# Designing a minibinder for a DUF5655 domain-containing protein

The target is a bacterial DUF5655 domain-containing protein.

Target sequence: MALRDAVKTPAGARLFAEGLFEFLHGSGTLERKFNRWVEIVAELPRKQTRVLTWPLVTVFGFIAQPDTHMFLKPNVTRIAAREYGFEFAYRSRSSWETYASLLEFAVTVERDLRTWERAT

Starting minibinder sequence: MSFLSLFRLATKIKSRVKAKKKKSSGSKSKKLKKLIRFLSSLISMFSPSPKDILVAIELSSSDFFSIFLSQ

Structure prediction before any mutation:
Amino acid sequence: MALRDAVKTPAGARLFAEGLFEFLHGSGTLERKFNRWVEIVAELPRKQTRVLTWPLVTVFGFIAQPDTHMFLKPNVTRIAAREYGFEFAYRSRSSWETYASLLEFAVTVERDLRTWERAT
Amino acid sequence: MSFLSLFRLATKIKSRVKAKKKKSSGSKSKKLKKLIRFLSSLISMFSPSPKDILVAIELSSSDFFSIFLSQ
């Protein structure tokens, strides 16, 4: 079943809407909310491939809350992390380990850039 | 901490590094060029293009996604 058909049903649309709302505004740890969100996205039919991708998993949080969520572009991020000397825990299968590592990389870069800015 | 503000910080620092490179020569200029390229790669990590977003959301034309994207 195509993703379009799954979200057109009342039940499918409700599941996605409630899942996204809980991911963005729900209580609990970010880890628990992220893992639940991945499960919800994984259950949705996808156009043509049915492969769960990092851009698909991360796009909704980034669009809705760009101040607290990041869009993961695997190739760009892996190159940047390697050049920076940051050990980015990348796995192609969507997991909290990778998303947490992405957020940690961003925090690390912010700290270093602000330190550099103050010293100059 | 806002990740969007990190994009702006990296862009600001890149501007400052470009100015230093313009006033430099030799091996210092080459090192600053490498730093500029690295900062550009970081900026790209923080700010996906509209195309990247559209490719990621290539789902049906469901109004459902539009409603949630507007929140």

All structures and outcomes here are computed predictions, and none has been confirmed by experiment.

## Trial 1: S2->K

Binder loop residue S2 hydrogen-bonds to the target's D67. How does lysine compare with the parent sequence, the best design so far?

Predicted affinity is essentially unchanged, so the parent sequence stays. K2 rests against D67 without the hydrogen bond, suggesting that this bond matters little.

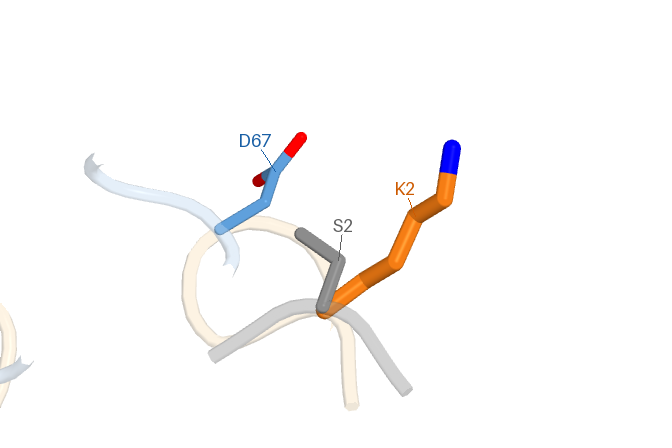
S2->K beside target D67, with the old side chain gray, the new one orange and the target's residues blue. Here and below, any dashes link polar atoms that lie close in one sampled model; the text goes by what most predictions agree on, which may be fewer bonds.

## Trial 2: P48->M + E58->Y

The binder's loop residue P48 lies against target F62 and F71, while E58 in helix 3 has no lasting partner. What do methionine and tyrosine do?

The pair leaves predicted affinity level and is not kept. M48 retains proline's aromatic neighbors, and Y58 touches and hydrogen-bonds to target R4. Gains elsewhere may be offset by binder A56 and I57 losing contacts.

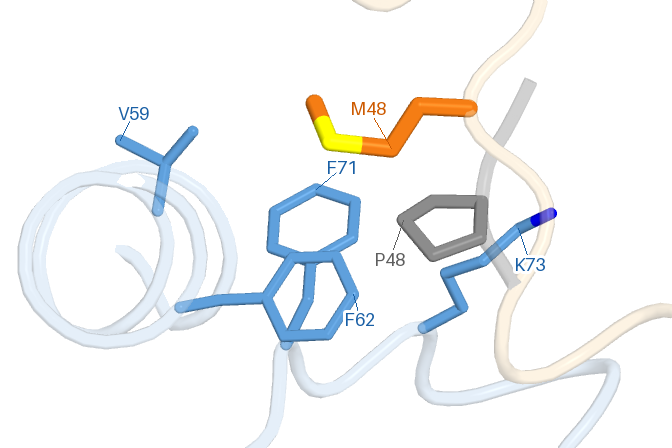
P48->M with target V59, F62, F71 and K73.

## Trial 3: S62->P

S62, in a binder loop, makes no consistent contact with the target. Does a rigid proline matter here?

Predicted affinity holds steady, and the parent sequence remains. P62 also stays clear of the target, probably explaining the indifference.

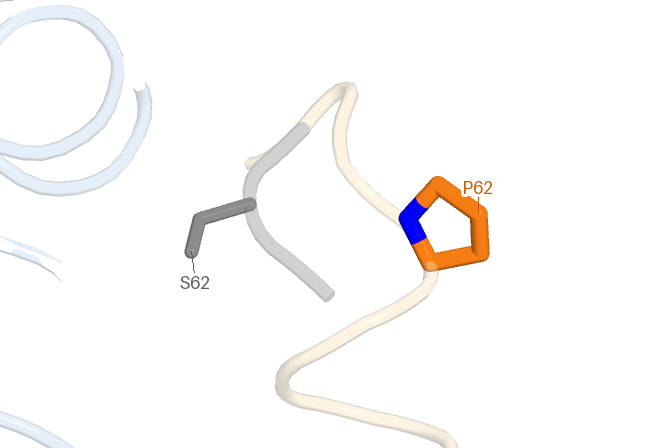
S62->P, with the old binder laid onto the new pose and no target residue close enough to draw.

## Trial 4: P48->K + F65->R

Binder P48 touches target F62 and F71, and F65 in helix 4 has no regular contact. What happens when both become positively charged?

Predicted affinity falls, and both mutations are dropped. The binder has no reliable modelled placement. Lysine may suit the aromatic patch less well than proline or methionine, though R65 could also be responsible.

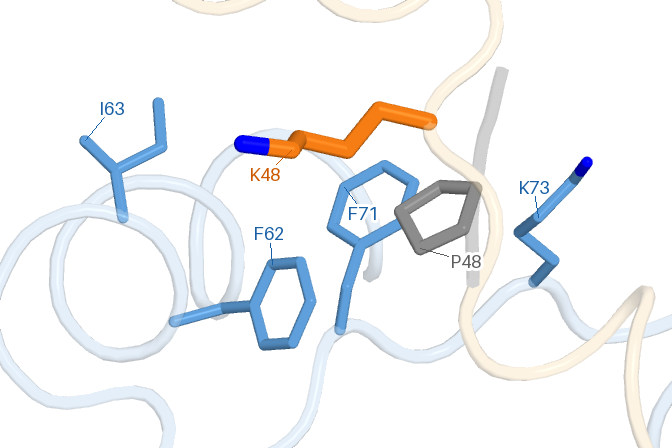
P48->K with target F62, I63, F71 and K73.

## Trial 5: I13->V + V17->E

In binder helix 1, I13 contacts target L113 and W116, and V17 also meets W116. How does the design respond to valine and glutamate?

It is set aside because predicted affinity falls. The modelled arrangement becomes uncertain. One possibility is that glutamate's charge is unwelcome beside the tryptophan, but neither mutation is tested alone.

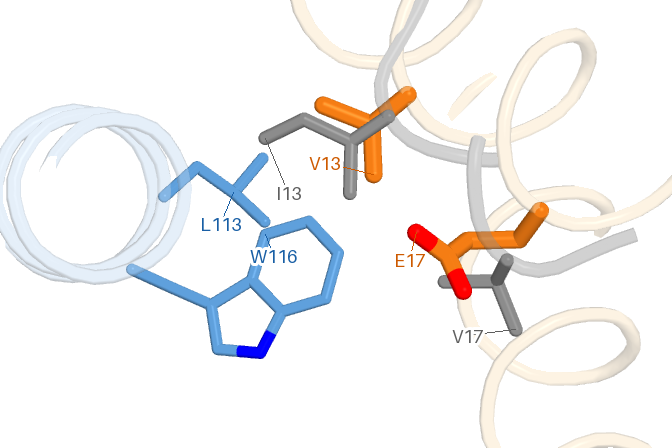
I13->V + V17->E with target L113 and W116.

## Trial 6: F3->K + L39->E

F3, in binder helix 1, nestles among target T68, M70, L103 and A106. L39 in helix 2 only grazes target L113. What follows from charging both positions?

There is a fall in predicted affinity, so the parent sequence stands. No dependable complex emerges. Lysine probably fills F3's largely nonpolar pocket poorly, and glutamate may disturb the binder's own packing.

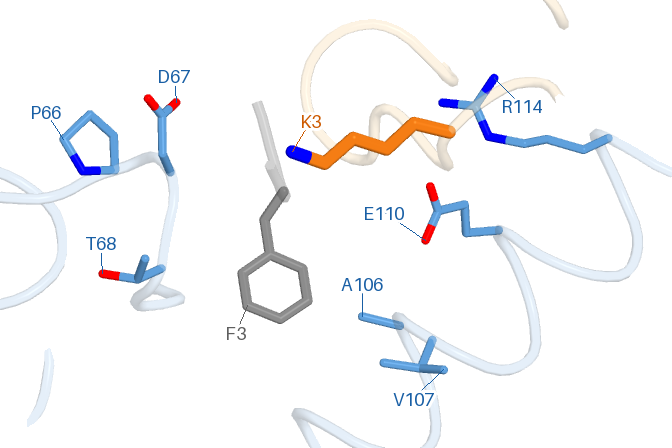
F3->K, laid onto the earlier design's pose, with target residues including D67, T68, A106 and V107.

## Trial 7: K20->Y + M45->Y

K20 in binder helix 1 brushes target W116 and T120, while M45 in helix 2 presses against target T77 and F105. What do two tyrosines bring?

Predicted affinity falls sharply, and the pair is discarded. The binder's position is unresolved. A rigid ring may not fit where flexible methionine did, although Y20 cannot be cleared of blame.

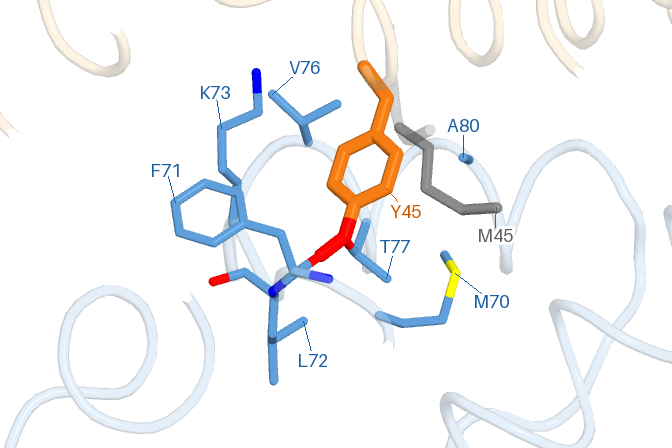
M45->Y with target residues including M70, K73, V76 and T77.

## Trial 8: L6->Y + I53->Y

Binder L6 in helix 1 lies against target E110, and I53 in helix 3 against target V59. How does tyrosine fare at these positions?

Neither mutation is kept, as predicted affinity falls steeply. With no trustworthy structure to inspect, crowding by one or both rings is only a plausible explanation.

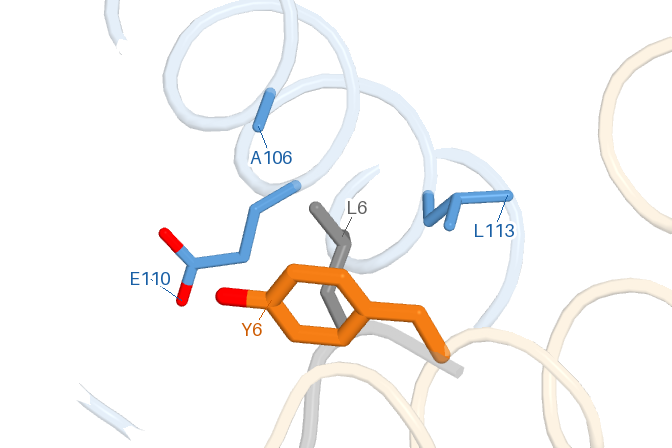
L6->Y with target A106, E110 and L113.

## Trial 9: V17->A + F68->I

The binder's V17 touches target W116, and its F68, in helix 4, touches target L20. What is the effect of shrinking both?

Predicted affinity barely moves, leaving the parent sequence in place. Neither new side chain keeps a steady hold on the target, so the old contacts appear dispensable.

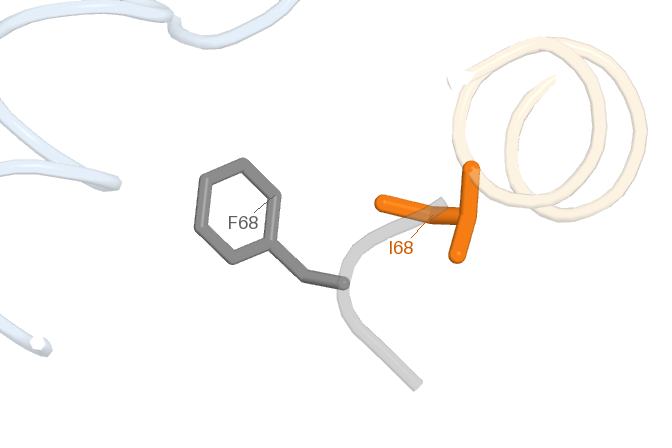
F68->I, with the old binder laid onto the new pose and no target residue near enough to show.

## Trial 10: S2->H + F68->L

Binder S2 hydrogen-bonds to target D67, and binder F68 meets target L20. Do histidine and leucine make a difference?

Predicted affinity is about the same, and the pair is not adopted. H2 leans on D67, while L68 reaches target F16 and F60. Binder R16 loses its salt bridge to target E117, so gains and losses may cancel.

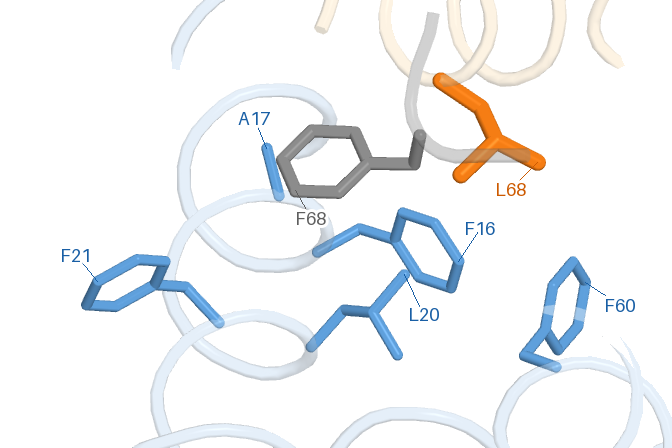
F68->L with target F16, A17, L20, F21 and F60.

## Trial 11: F3->Y + F65->L

Binder F3 sits among target T68, M70, L103 and A106, whereas F65 has no stable partner. What comes of tyrosine and leucine?

No real change in predicted affinity results, and the parent sequence continues. Y3 keeps those neighbors, adds target D67 and H69, and forms a backbone hydrogen bond with D67. L65 remains unengaged. The pocket seems to accept either aromatic ring.

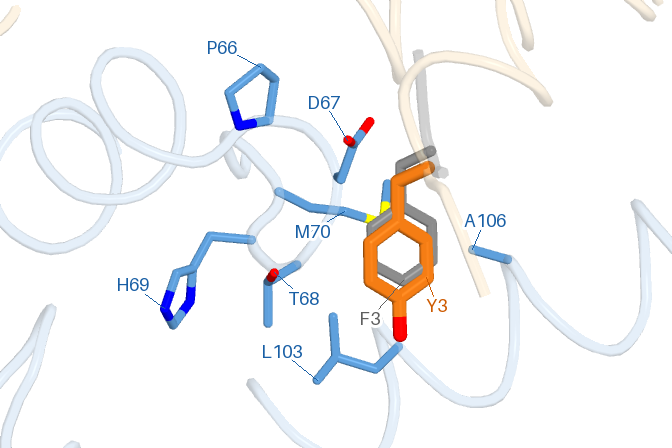
F3->Y with target residues including D67, T68, H69, M70, L103 and A106.

## Trial 12: S2->D + F64->S

Binder S2 bonds to target D67, and F64 in helix 4 rests on target F16. How do aspartate and serine perform?

Predicted affinity stays level, so nothing is carried forward. D2 still touches D67, S64 just skims target A13, and binder F68 leaves target L20. Helix 4's aromatic contacts apparently contribute little.

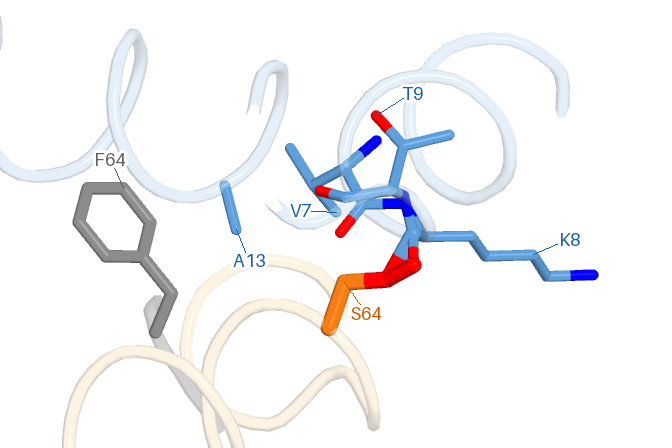
F64->S, with the old binder laid onto the new pose, near target V7, K8, T9 and A13.

## Trial 13: L9->Y + R16->Q

In binder helix 1, L9 contacts target L113 and R114. Binder R16 lies against target W116 and forms a salt bridge with E117. What do tyrosine and glutamine change?

Predicted affinity falls, and the parent sequence is retained. The docking is no longer well defined. Glutamine removes a positive charge near E117, and tyrosine may fit awkwardly; either could account for the result.

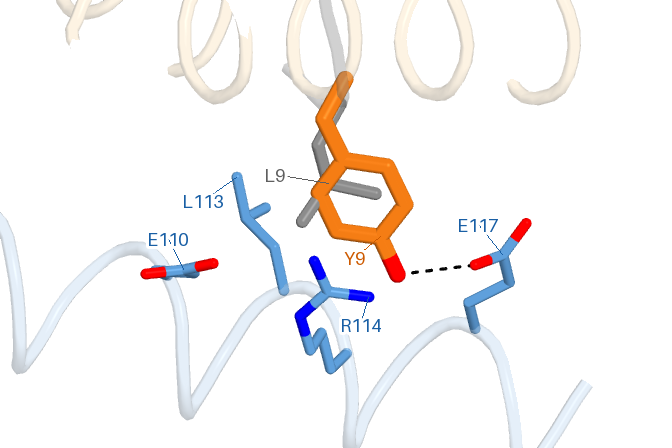
L9->Y with target E110, L113, R114 and E117.

## Trial 14: A56->V

A56, in binder helix 3, touches target P55, V59 and F71. What happens with the larger, branched valine?

Predicted affinity rises, and this becomes the parent sequence. V56 now contacts target V59, F60 and I63, probably filling this hydrophobic surface better. Binder F46 also reaches target F62, and binder S47 gains a backbone hydrogen bond to target K73, although binder D52 loses its salt bridge to that lysine.

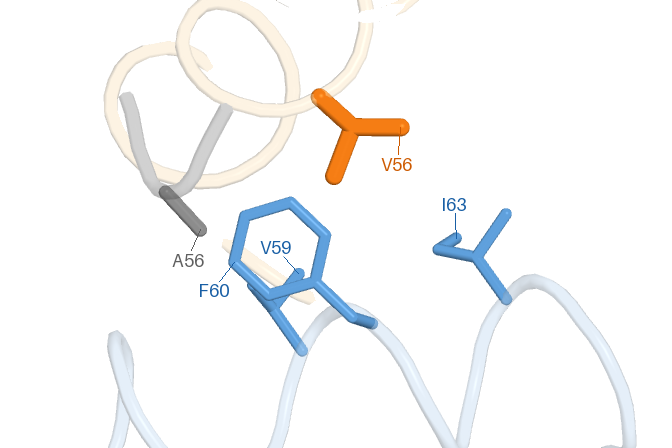
A56->V, with the old binder laid onto the new pose, beside target V59, F60 and I63.

## Trial 15: R16->K + S41->M

Binder R16 pairs with target E117, while S41 in helix 2 scarcely reaches target V76 and A80. What is the result of lysine and methionine?

Predicted affinity rises markedly, and both mutations enter the parent sequence. K16 preserves the salt bridge, and M41 settles against target V76, I79 and A80. Binder K51 also no longer sits near the like-charged target R50. Covering the nonpolar patch is the likeliest source of the gain, but M41 is not tested alone.

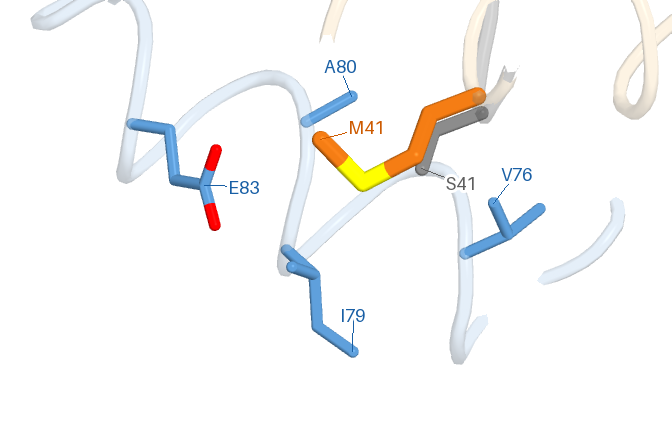
S41->M with target V76, I79, A80 and E83.

## Trial 16: L9->R + V17->A

Binder L9 lies against target L113 and R114, and binder V17 now only brushes target W116. How do arginine and alanine compare?

The parent sequence takes on both, since predicted affinity rises. R9 keeps leucine's contacts and forms salt bridges with target E110 and E117, which may outweigh sitting near positive R114. Binder K16 loses its bridge to E117, and binder A17 makes no steady contact. Arginine seems the likelier contributor, though this pairing cannot establish that.

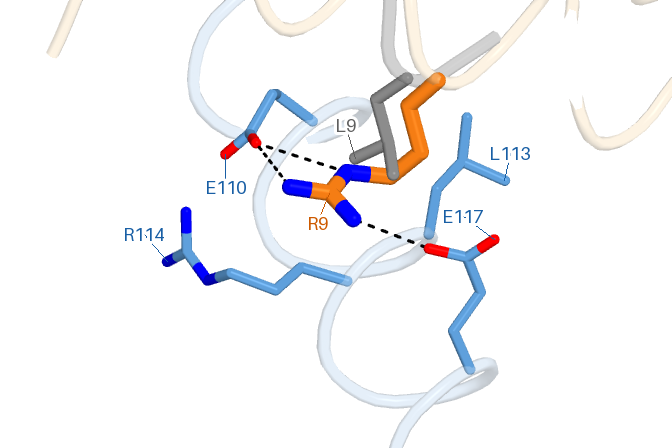
L9->R with target E110, L113, R114 and E117.

## Trial 17: L4->K + I13->A

In binder helix 1, L4 touches target P66, and I13 touches target L113, W116 and E117. What follows from lysine and alanine?

Predicted affinity is little altered, and the pair is left behind. K4 keeps P66 and adds a salt bridge to target D67, while binder A13 hardly reaches W116. The new bridge may offset lost packing, or I13 may simply be inessential.

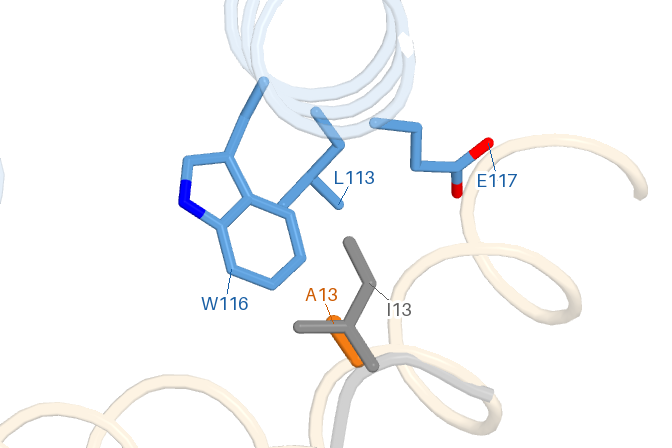
I13->A with target L113, W116 and E117.

## Trial 18: F38->T + P48->R

F38 in binder helix 2 lies against target A80 and Y84, and binder P48 against target V59, F62 and F71. How do threonine and arginine fare?

A large fall in predicted affinity rules the pair out. No convincing placement is found. Threonine gives up a broad aromatic surface, and arginine, like the earlier lysine, brings charge to a nonpolar patch. Either or both could be costly.

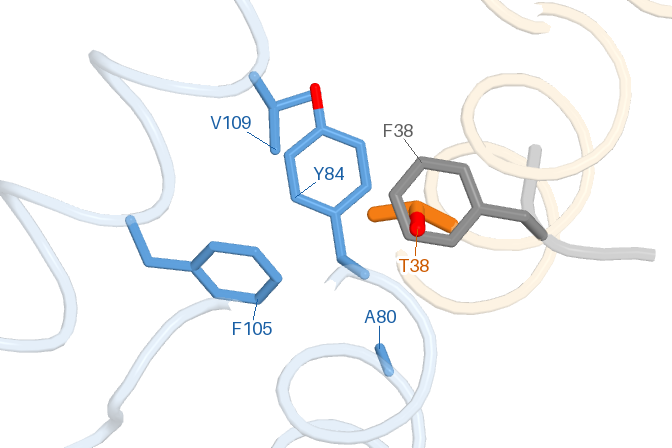
F38->T with target A80, Y84, F105 and V109.

## Trial 19: S2->D

Binder S2 touches and hydrogen-bonds to target D67. What does aspartate do on its own?

Predicted affinity shows no appreciable shift, and the parent sequence is kept. D2 touches D67 without the hydrogen bond. This position seems largely indifferent to charge.

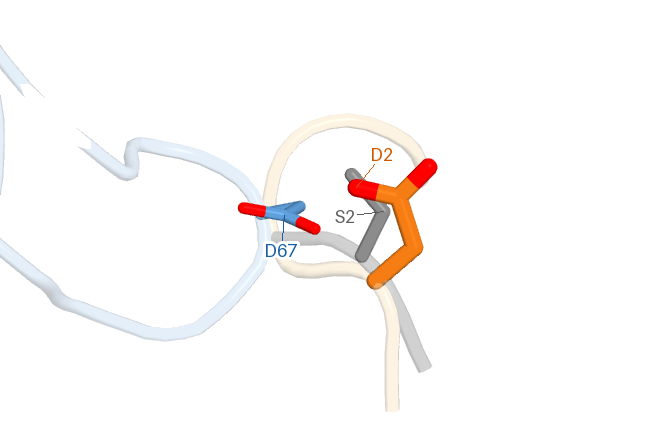
S2->D beside target D67.

## The resulting design

The best design comes from trial 16 and carries L9->R + R16->K + V17->A + S41->M + A56->V. Its predicted affinity is far above that of the starting design, and its interface is modelled with confidence.

Final sequence: MSFLSLFRRATKIKSKAKAKKKKSSGSKSKKLKKLIRFLSMLISMFSPSPKDILVVIELSSSDFFSIFLSQ

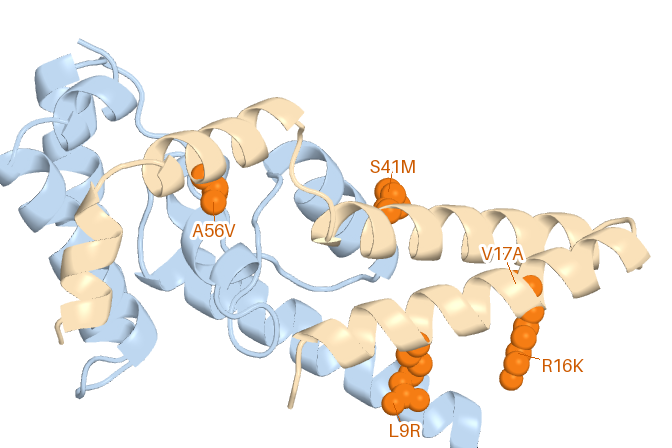
The whole final complex, with the target pale blue, the binder pale orange and the side chains that differ from the start as orange spheres.

## What this target wants from a binder

The predictions favor nonpolar side chains sized to the target's hydrophobic patches. Valine at binder position 56, against target V59, F60 and I63, is the only gain traced to a single mutation. Methionine at 41 covers target V76, I79 and A80 and belongs to the largest gain. An aromatic ring at 3 suits the pocket by target M70, L103 and A106, and proline or methionine at 48 suits target F62 and F71. Binder L6, F38, M45 and I53 are best preserved, although each was changed only in a pair.

Along helix 1, the predictions favor long, positive side chains facing target E110 and E117, notably arginine at 9, with a positive residue also kept at 16. Binder positions 2, 62, 64 and 68 tolerate the replacements tried, and alanine is accepted at 13 and 17.

The mutations to avoid all come from paired trials, so individual blame is uncertain. Predicted affinity falls in designs with positive charge at binder positions 3, 48 or 65, glutamate at 17 or 39, tyrosine at 6, 9, 20, 45 or 53, glutamine at 16, or threonine at 38.